The target is a eukaryotic tyrosine specific protein phosphatases domain-containing protein: LVPPLRFAMVEEGIYRGAYPSLINLRFLARLRLKTVISLLPEPPSADLVRWCEEEGIALHAEVVAPFREEVVLSHEKVNALLSRLVALDAGPVYLHCLDGVCVTGTVVLCLRKLQRWAATAAAAEYSRFA

The starting antibody Fv, with heavy (HC) and light (LC) chains each numbered sequentially: VH: QVQLVQSGAEVKKPGSSVKVSCKAFGGTLDDLAISWVRQAPGQGLEWMGRILPLVDDTNYAQKFQGRVTLIADKSTNTAYMELSSLRSEDTAVYYCAGRDISTRPWNIDIWGQGTMVTVSS VL: DIQMTQSPSSLSASVGDRVTITCRASQGIKDNLAWYQQKPEKAPKSLIYAASSLQSGVPSRFSGSGSGTDFTLTISSLQPEDFATYYCQQEYKGLYTFGGGTKVEIK

Co-folded model of the target and the binder:
Amino acid sequence: LVPPLRFAMVEEGIYRGAYPSLINLRFLARLRLKTVISLLPEPPSADLVRWCEEEGIALHAEVVAPFREEVVLSHEKVNALLSRLVALDAGPVYLHCLDGVCVTGTVVLCLRKLQRWAATAAAAEYSRFA
Amino acid sequence: QVQLVQSGAEVKKPGSSVKVSCKAFGGTLDDLAISWVRQAPGQGLEWMGRILPLVDDTNYAQKFQGRVTLIADKSTNTAYMELSSLRSEDTAVYYCAGRDISTRPWNIDIWGQGTMVTVSS
Amino acid sequence: DIQMTQSPSSLSASVGDRVTITCRASQGIKDNLAWYQQKPEKAPKSLIYAASSLQSGVPSRFSGSGSGTDFTLTISSLQPEDFATYYCQQEYKGLYTFGGGTKVEIK
């Protein structure tokens, strides 16, 4: 089974990675996901949306501009995403963007801030995938 | 909180087509899977097909393949069902039904009010 | 397409009775089974999703069970408002087939 690029467990019930290809879907199926959060410049592919619908996986698609110098996410969007990630009935969750680095990493950084991690620890986690 | 409102009753002649609309209020079609279900007088529910408006993906029941077309117009937040080559046995109430694919619980209870389509000479 | 066989097609019961309705799928559908209630002249209302999960606002006297091919809807103590027609629907692989329905009538 082939995991998505930059796949990792953020914590129990929360996974991260790049945009999954069809070959990755067999791997993701074994996680028994309840939610996929897609942070992409365009809506996810029909293949991913159909797979989620067929597997009974909730798909939250958020349009996020491609990374350039900074990730563009409003405070409202970040708060909504964090609320989905920590909801009691959300998980297991797969959180992804295109490459699994900047956009995904920024959301994880915001999660660690919410959890009161030391800034150096959160930054080290982010850098692991850069 | 999402509501689906359908177009009014129609009377059609055999051989013609009908296009029933289903407009979403209080939410976006992109968050829904829209099914079309019909019910002939005194009969059970019959699933016709489903569209995923976010990606414009369709699945049709084998019985209706070739006669039904499902459409989503994001600009007007409206789904459409078009049924061609109408026959008298197509006389039924037609429902659109929405499932919120973006949140849990899956299988949200969002039904339109129904549209009576009568096919008669 | 997956066929759904629902039984019985009708039943008569009294207020307070325990009512059991079954559905069988022609192939395995895991827990992708929903139950609906329909009253005359009205759109169906969702009761149960994912075979056993109660939809918001549905009384706890309704319950669902089963997985794979065999599924059951149970009403533990029938109330006057429960006289209606009930449908199962499979939701596996993007195909949403209904069962034939079960009409629950007052005895």

All structures here are modeled, and every effect on binding is an estimate that no experiment has tested.

What does HC R50T + HC S102F + HC T103V + LC G94V do to the starting design? The predicted effect is strongly negative, so the start remains the running best. Originally, HC R50 forms a salt bridge with target E53, and HC S102 makes a backbone hydrogen bond to target R84. The variant cannot be placed reliably; losing the charge pair is one plausible cause.

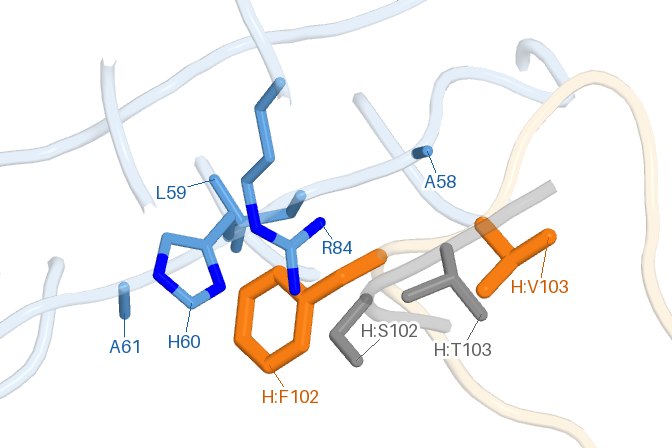
HC S102F + HC T103V overlaid on the earlier pose near target A58–A61 and R84, with old side chains gray, new ones orange and target residues blue. Here and below, any dashes link polar atoms that lie close in one sampled model; some don't hold up in repeat predictions, and the text doesn't count them.

How does HC L52F + HC R104N + HC W106R compare with the start? It is expected to help and becomes the running best. HC F52 rests against target V49, R50 and E53 as leucine did, perhaps covering them more fully. HC N104 only grazes target A58, and HC R106 keeps just G56 from tryptophan's G56–A58 patch. The salt bridge from LC K93 to target E55 disappears, but HC L54, D57 and P105 gain contacts with target P44, A46 and I57, respectively.

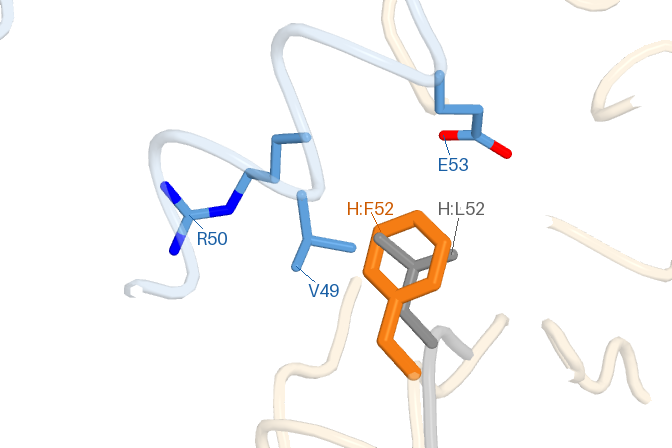
HC L52F beside target V49, R50 and E53.

What follows from HC S102T + HC P105A + HC D109S? The predicted effect is positive, and all three changes carry forward. HC T102 lies against target H60, and its backbone hydrogen bond goes there instead of to R84. HC A105 gives up proline's contact with target G56–A58, while HC 109 stays off the target. HC N104 now hydrogen-bonds to the backbone of target K34 and G56, suggesting that the CDR-H3 loop settles into a better fit.

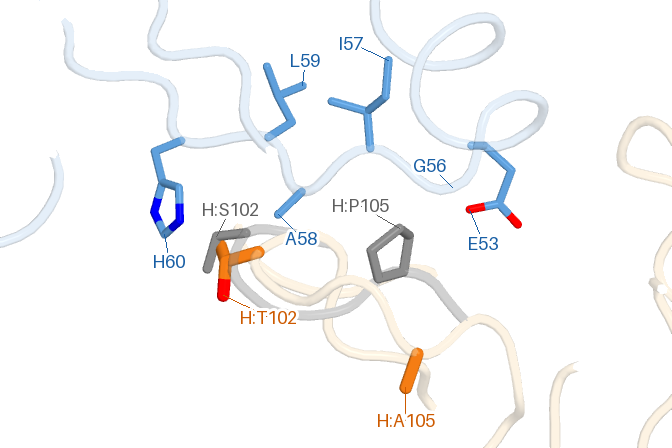
HC S102T + HC P105A near target E53 and G56–H60.

How does HC F52H + HC N104K + HC R106Y fare? It is expected to hurt badly and is dropped. HC H52 gains a hydrogen bond to target E53 but leaves target R50, and HC Y106 loses touch with target G56. HC K104 trades asparagine's backbone bonds for a salt bridge with target D89, while sitting near the positive target K34. The new polar contacts may not repay the losses and the repulsion.

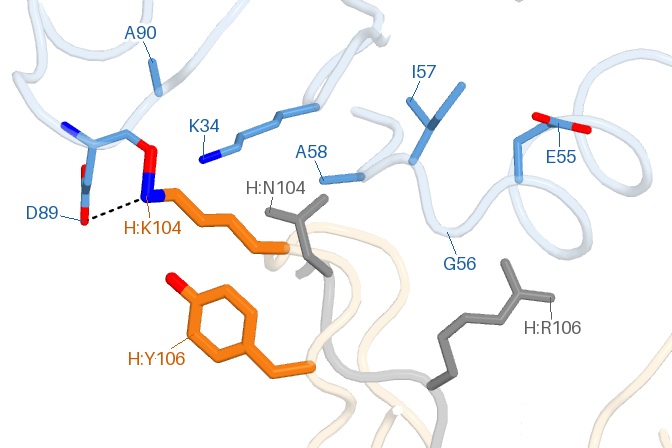
HC N104K + HC R106Y near target K34, E55–A58 and D89.

What about HC F52M + HC T103P + HC R106S? The predicted effect is sharply negative, and the running best stands. No dependable placement emerges. Flexible methionine replaces the HC ring against target V49, R50 and E53, and serine may be too short to reach target G56. Proline could also distort CDR-H3.

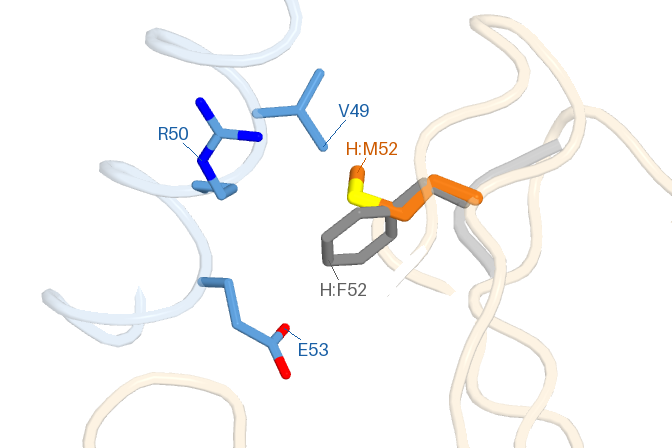
HC F52M overlaid on the earlier pose beside target V49, R50 and E53.

What is the effect of HC L54M + HC D57G + HC T102L? The set is expected to hurt greatly and is discarded. Its binding position is uncertain. Glycine cannot replace the salt bridge from HC D57 to target R50, and the other changes may disturb the fit of HC L54 against target P43 and P44 and of HC T102 against target H60.

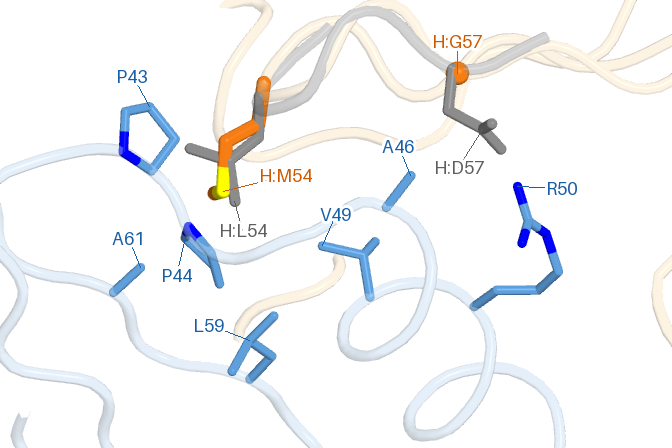
HC L54M + HC D57G near target P43, P44, A46 and R50.

Where does HC T102F + HC T103F + HC N104K lead? Its predicted effect is heavily negative, so it is not kept. The model finds no trustworthy arrangement. Two large rings may crowd the loop beside target I57–H60, and lysine again replaces the HC asparagine that bonds to the target backbone.

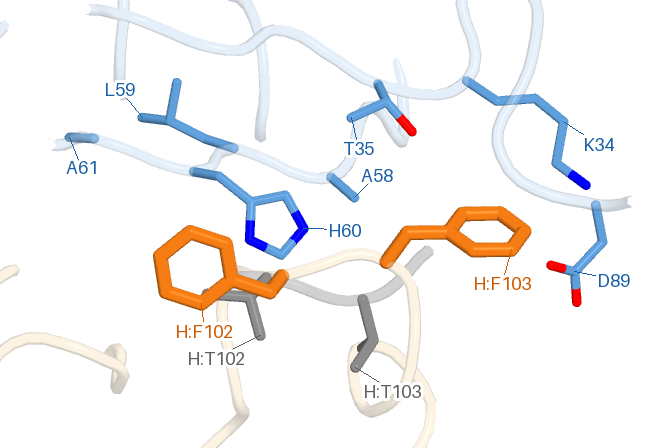
HC T102F + HC T103F overlaid on the earlier pose near target K34 and A58–A61.

What happens with HC N107T + HC I108L + LC N32D + LC E91Y? This variant is expected to help and takes over as the running best. None of these positions touches the target steadily, before or after. Yet HC R106 gains a salt bridge with target E53 and hydrogen bonds to the backbone of target C52 and I57. Meanwhile, HC F52 loses target R50, and LC Y96 loses its hydrogen bond to target E53. The benefit is probably indirect, through better positioning of the arginine.

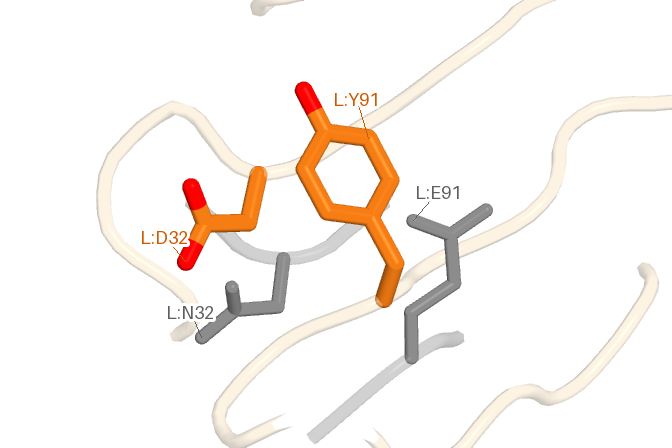
LC N32D + LC E91Y, with no target residue close enough to draw.

How does HC I101L + HC R106Y + LC G94W perform? The predicted effect is strongly negative, and the changes are left behind. HC L101 preserves the backbone-to-backbone hydrogen bond with target L59, and LC W94 adds contact with target R50 and E54. HC Y106 still bonds to the backbone of target C52 and I57, but loses arginine's salt bridge and backbone bond with E53. That loss may outweigh the added surface, and HC D57 also fits less closely against target R50.

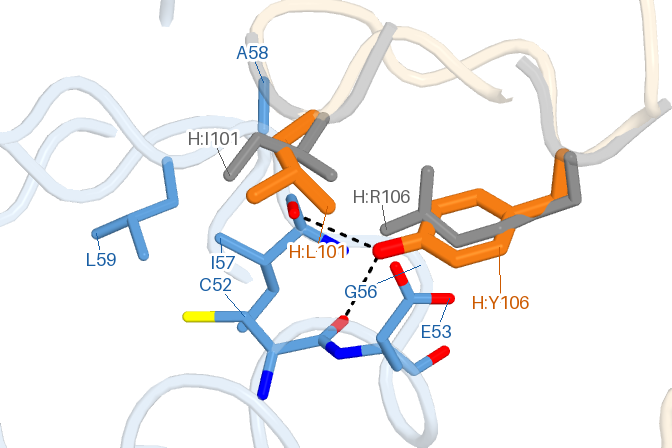
HC R106Y + HC I101L near target C52, E53 and G56–L59.

What comes of HC T102L + HC N104Y + HC R106W? It is expected to hurt severely, leaving the running best in place. The variant has no reliable docking position. Greasy or aromatic groups replace polar HC residues that engage target H60, K34, G56 and E53, and likely cannot reproduce their bonding.

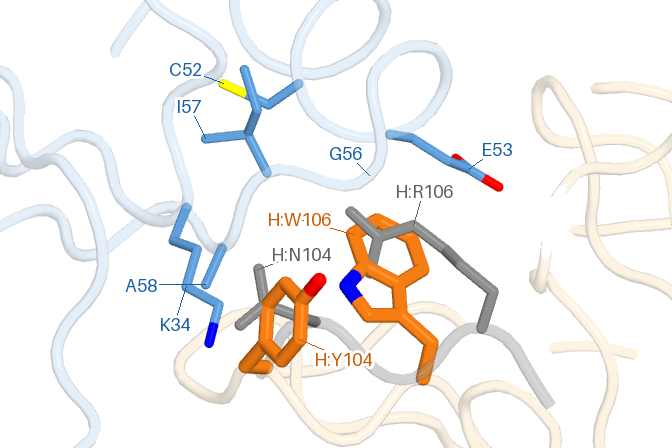
HC R106W + HC N104Y near target K34, C52, E53 and G56–A58.

And HC T102I + HC T103I + HC N104A + LC Y96F? The predicted effect is very negative, and none of it is retained. The placement is again doubtful. Every change removes a polar group. The amide of HC N104 may matter most, since it bonds to the target backbone, whereas HC T103 and LC Y96 only brush the target.

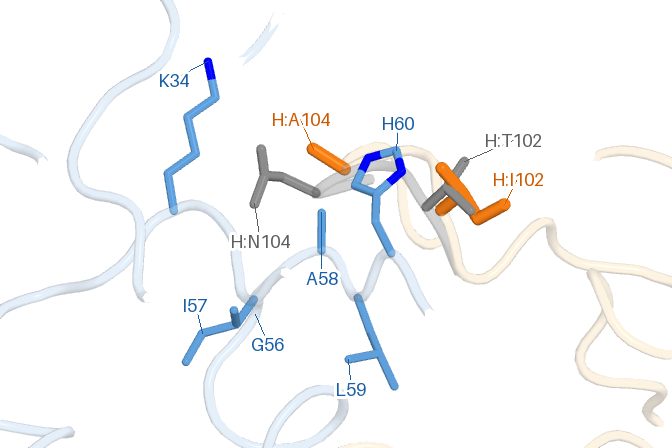
HC T102I + HC N104A near target K34 and G56–H60.

What does HC R50Q + HC L54F + LC K93R bring? It is expected to hurt substantially and is set aside. No convincing complex forms in the model. Neutral glutamine cannot keep the salt bridge from HC R50 to target E53, and phenylalanine may fit poorly beside target P43 and P44. LC R93 retains the charge of K93, which in the running best pairs with target E55 once more.

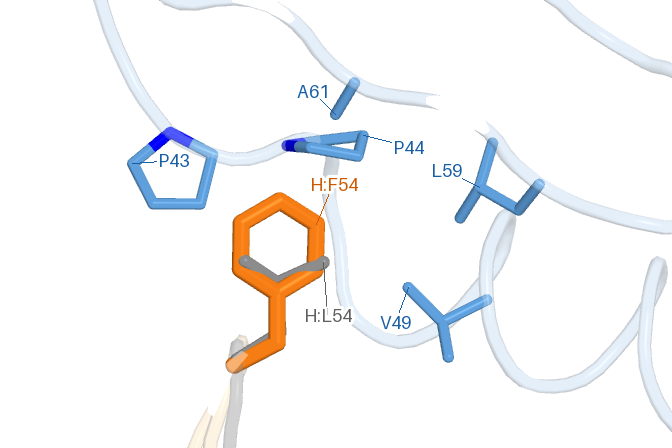
HC L54F near target P43, P44 and V49.

How does HC L54K + HC N104G + LC G94K + LC Y96F turn out? Its predicted effect is steeply negative, so the running best holds. The binder's position is unresolved. HC K54 puts a charge by the nonpolar target P43 and P44, and HC G104 has no side chain to bond with the target backbone. Either could outweigh any attraction between LC K94 and target E53 or E54.

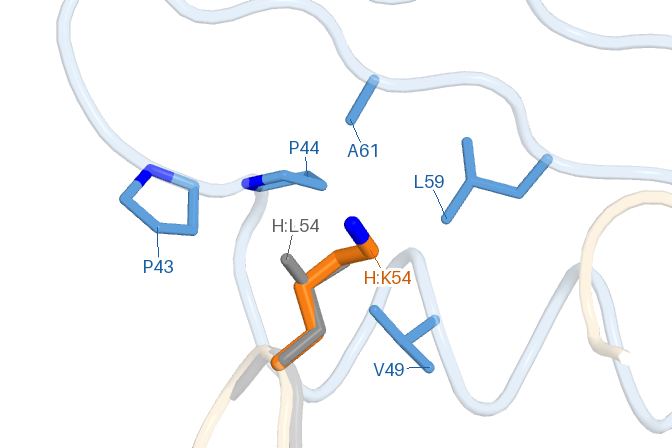
HC L54K near target P43, P44 and V49.

What results from HC L54D + HC D57K + LC K93R? The combination is expected to hurt considerably and goes no further. It cannot be positioned with confidence. HC D54 brings a charge to the target's proline pair, while HC K57 would turn attraction to target R50 into repulsion.

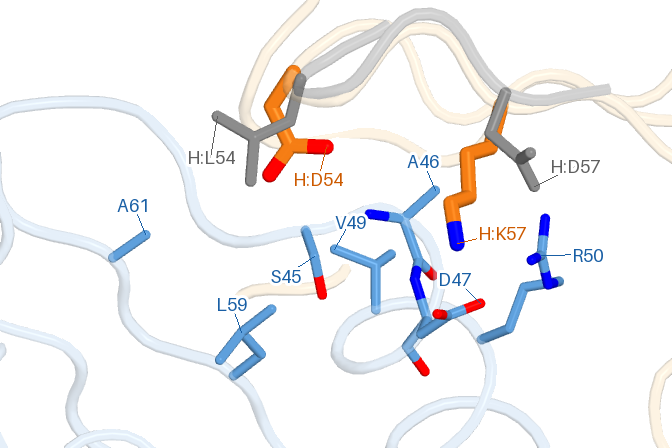
HC L54D + HC D57K overlaid on the earlier pose near target A46, V49 and R50.

What should be expected of HC F52L + HC N104Y + LC K93R? The predicted effect is strongly negative, and the variant is dropped. HC L52 still meets target V49 and E53, and LC R93 still pairs with target E55. HC Y104, however, merely leans on target K34, without asparagine's backbone bonds. HC L54 and D57 also lose target P44 and A46, respectively, which suggests a looser fit across both loops.

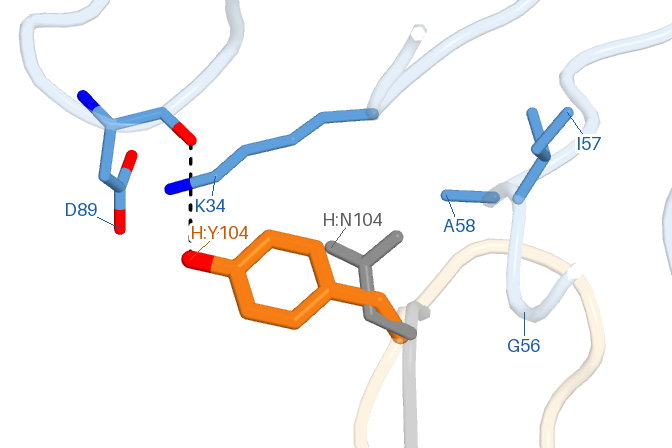
HC N104Y near target K34, G56–A58 and D89.

How does HC R50T + HC L54V + HC R99Y measure up? It is expected to hurt a great deal and is not adopted. HC R50 and R99 each form a salt bridge with target E53 in the running best, and neither replacement can. The shorter HC V54 only skims target P43 and V49, and HC R106 loses its bond to target C52. Stripping positive charge from around target E53 is a likely contributor.

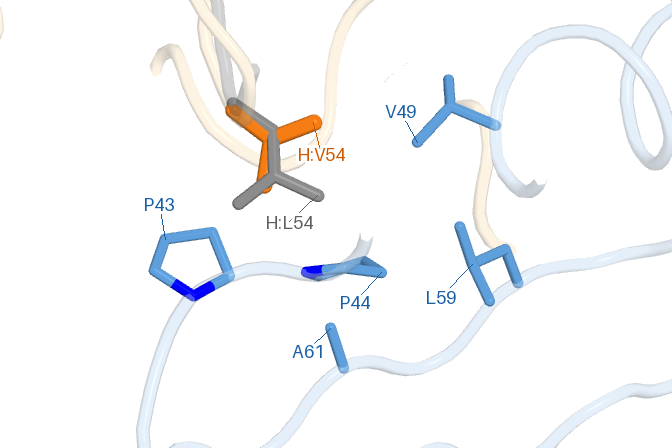
HC L54V near target P43, P44 and V49.

What does HC R106W + HC L108F + LC K93T do? The predicted effect is deeply negative, so the running best is unchanged. The salt bridges from HC R106 to target E53 and LC K93 to target E55 vanish, and the binder shifts. HC W106 now grazes target E12, LC T93 meets target Q115 and W117, and HC F108 makes no steady contact. The lost charges probably help hold the original orientation.

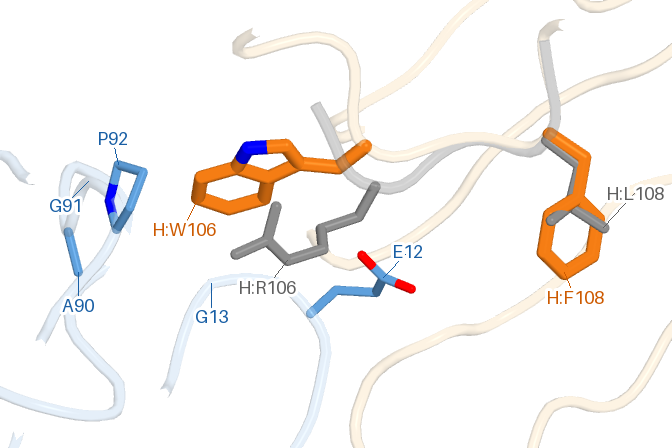
HC R106W + HC L108F near target E12, G13 and A90–P92, with the old binder overlaid on the new pose.

The overall best combines HC L52F + HC S102T + HC R104N + HC P105A + HC W106R + HC N107T + HC I108L + HC D109S + LC N32D + LC E91Y. Its modeled interface is confident, and it is predicted to bind far better than the start: VH: QVQLVQSGAEVKKPGSSVKVSCKAFGGTLDDLAISWVRQAPGQGLEWMGRIFPLVDDTNYAQKFQGRVTLIADKSTNTAYMELSSLRSEDTAVYYCAGRDITTNARTLSIWGQGTMVTVSS VL: DIQMTQSPSSLSASVGDRVTITCRASQGIKDDLAWYQQKPEKAPKSLIYAASSLQSGVPSRFSGSGSGTDFTLTISSLQPEDFATYYCQQYYKGLYTFGGGTKVEIK

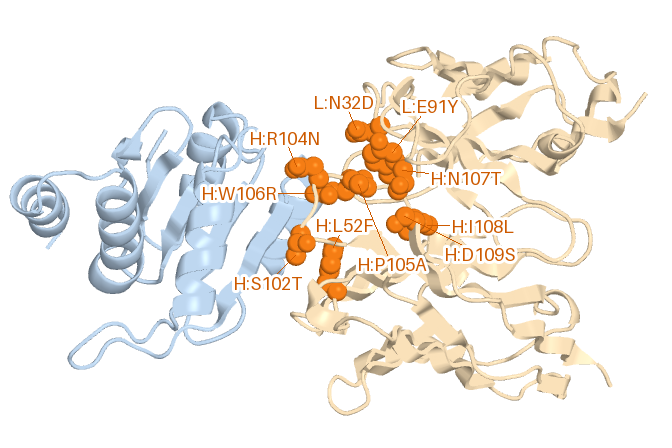
The final complex, with the target pale blue, the binder pale orange and side chains that differ from the start as orange spheres.

The predictions favor positive charge facing the acidic end of the target helix: arginines at HC 50, 99 and 106 around target E53, and lysine at LC 93 for target E55. Target R50 calls for the opposite charge, supplied by HC D57. Nonpolar HC F52, L54 and V55 cover target P43, P44, A46 and V49.

Exposed target backbone suits polar partners, with HC N104 reaching K34 and G56, and HC R106 reaching C52, E53 and I57. The backbone of HC I101 pairs with target L59, and a small residue such as HC T102 fits beside target H60. Positions that never touch the target may still help by shaping the loops.

The predictions disfavor variants that remove or reverse the charge pairs, replace leucine at HC 54, put bulky nonpolar groups at HC 102, or trade HC N104 or R106 for aromatic rings. Because every variant combines several changes, these preferences are inferences from patterns, and no single change is shown to be responsible.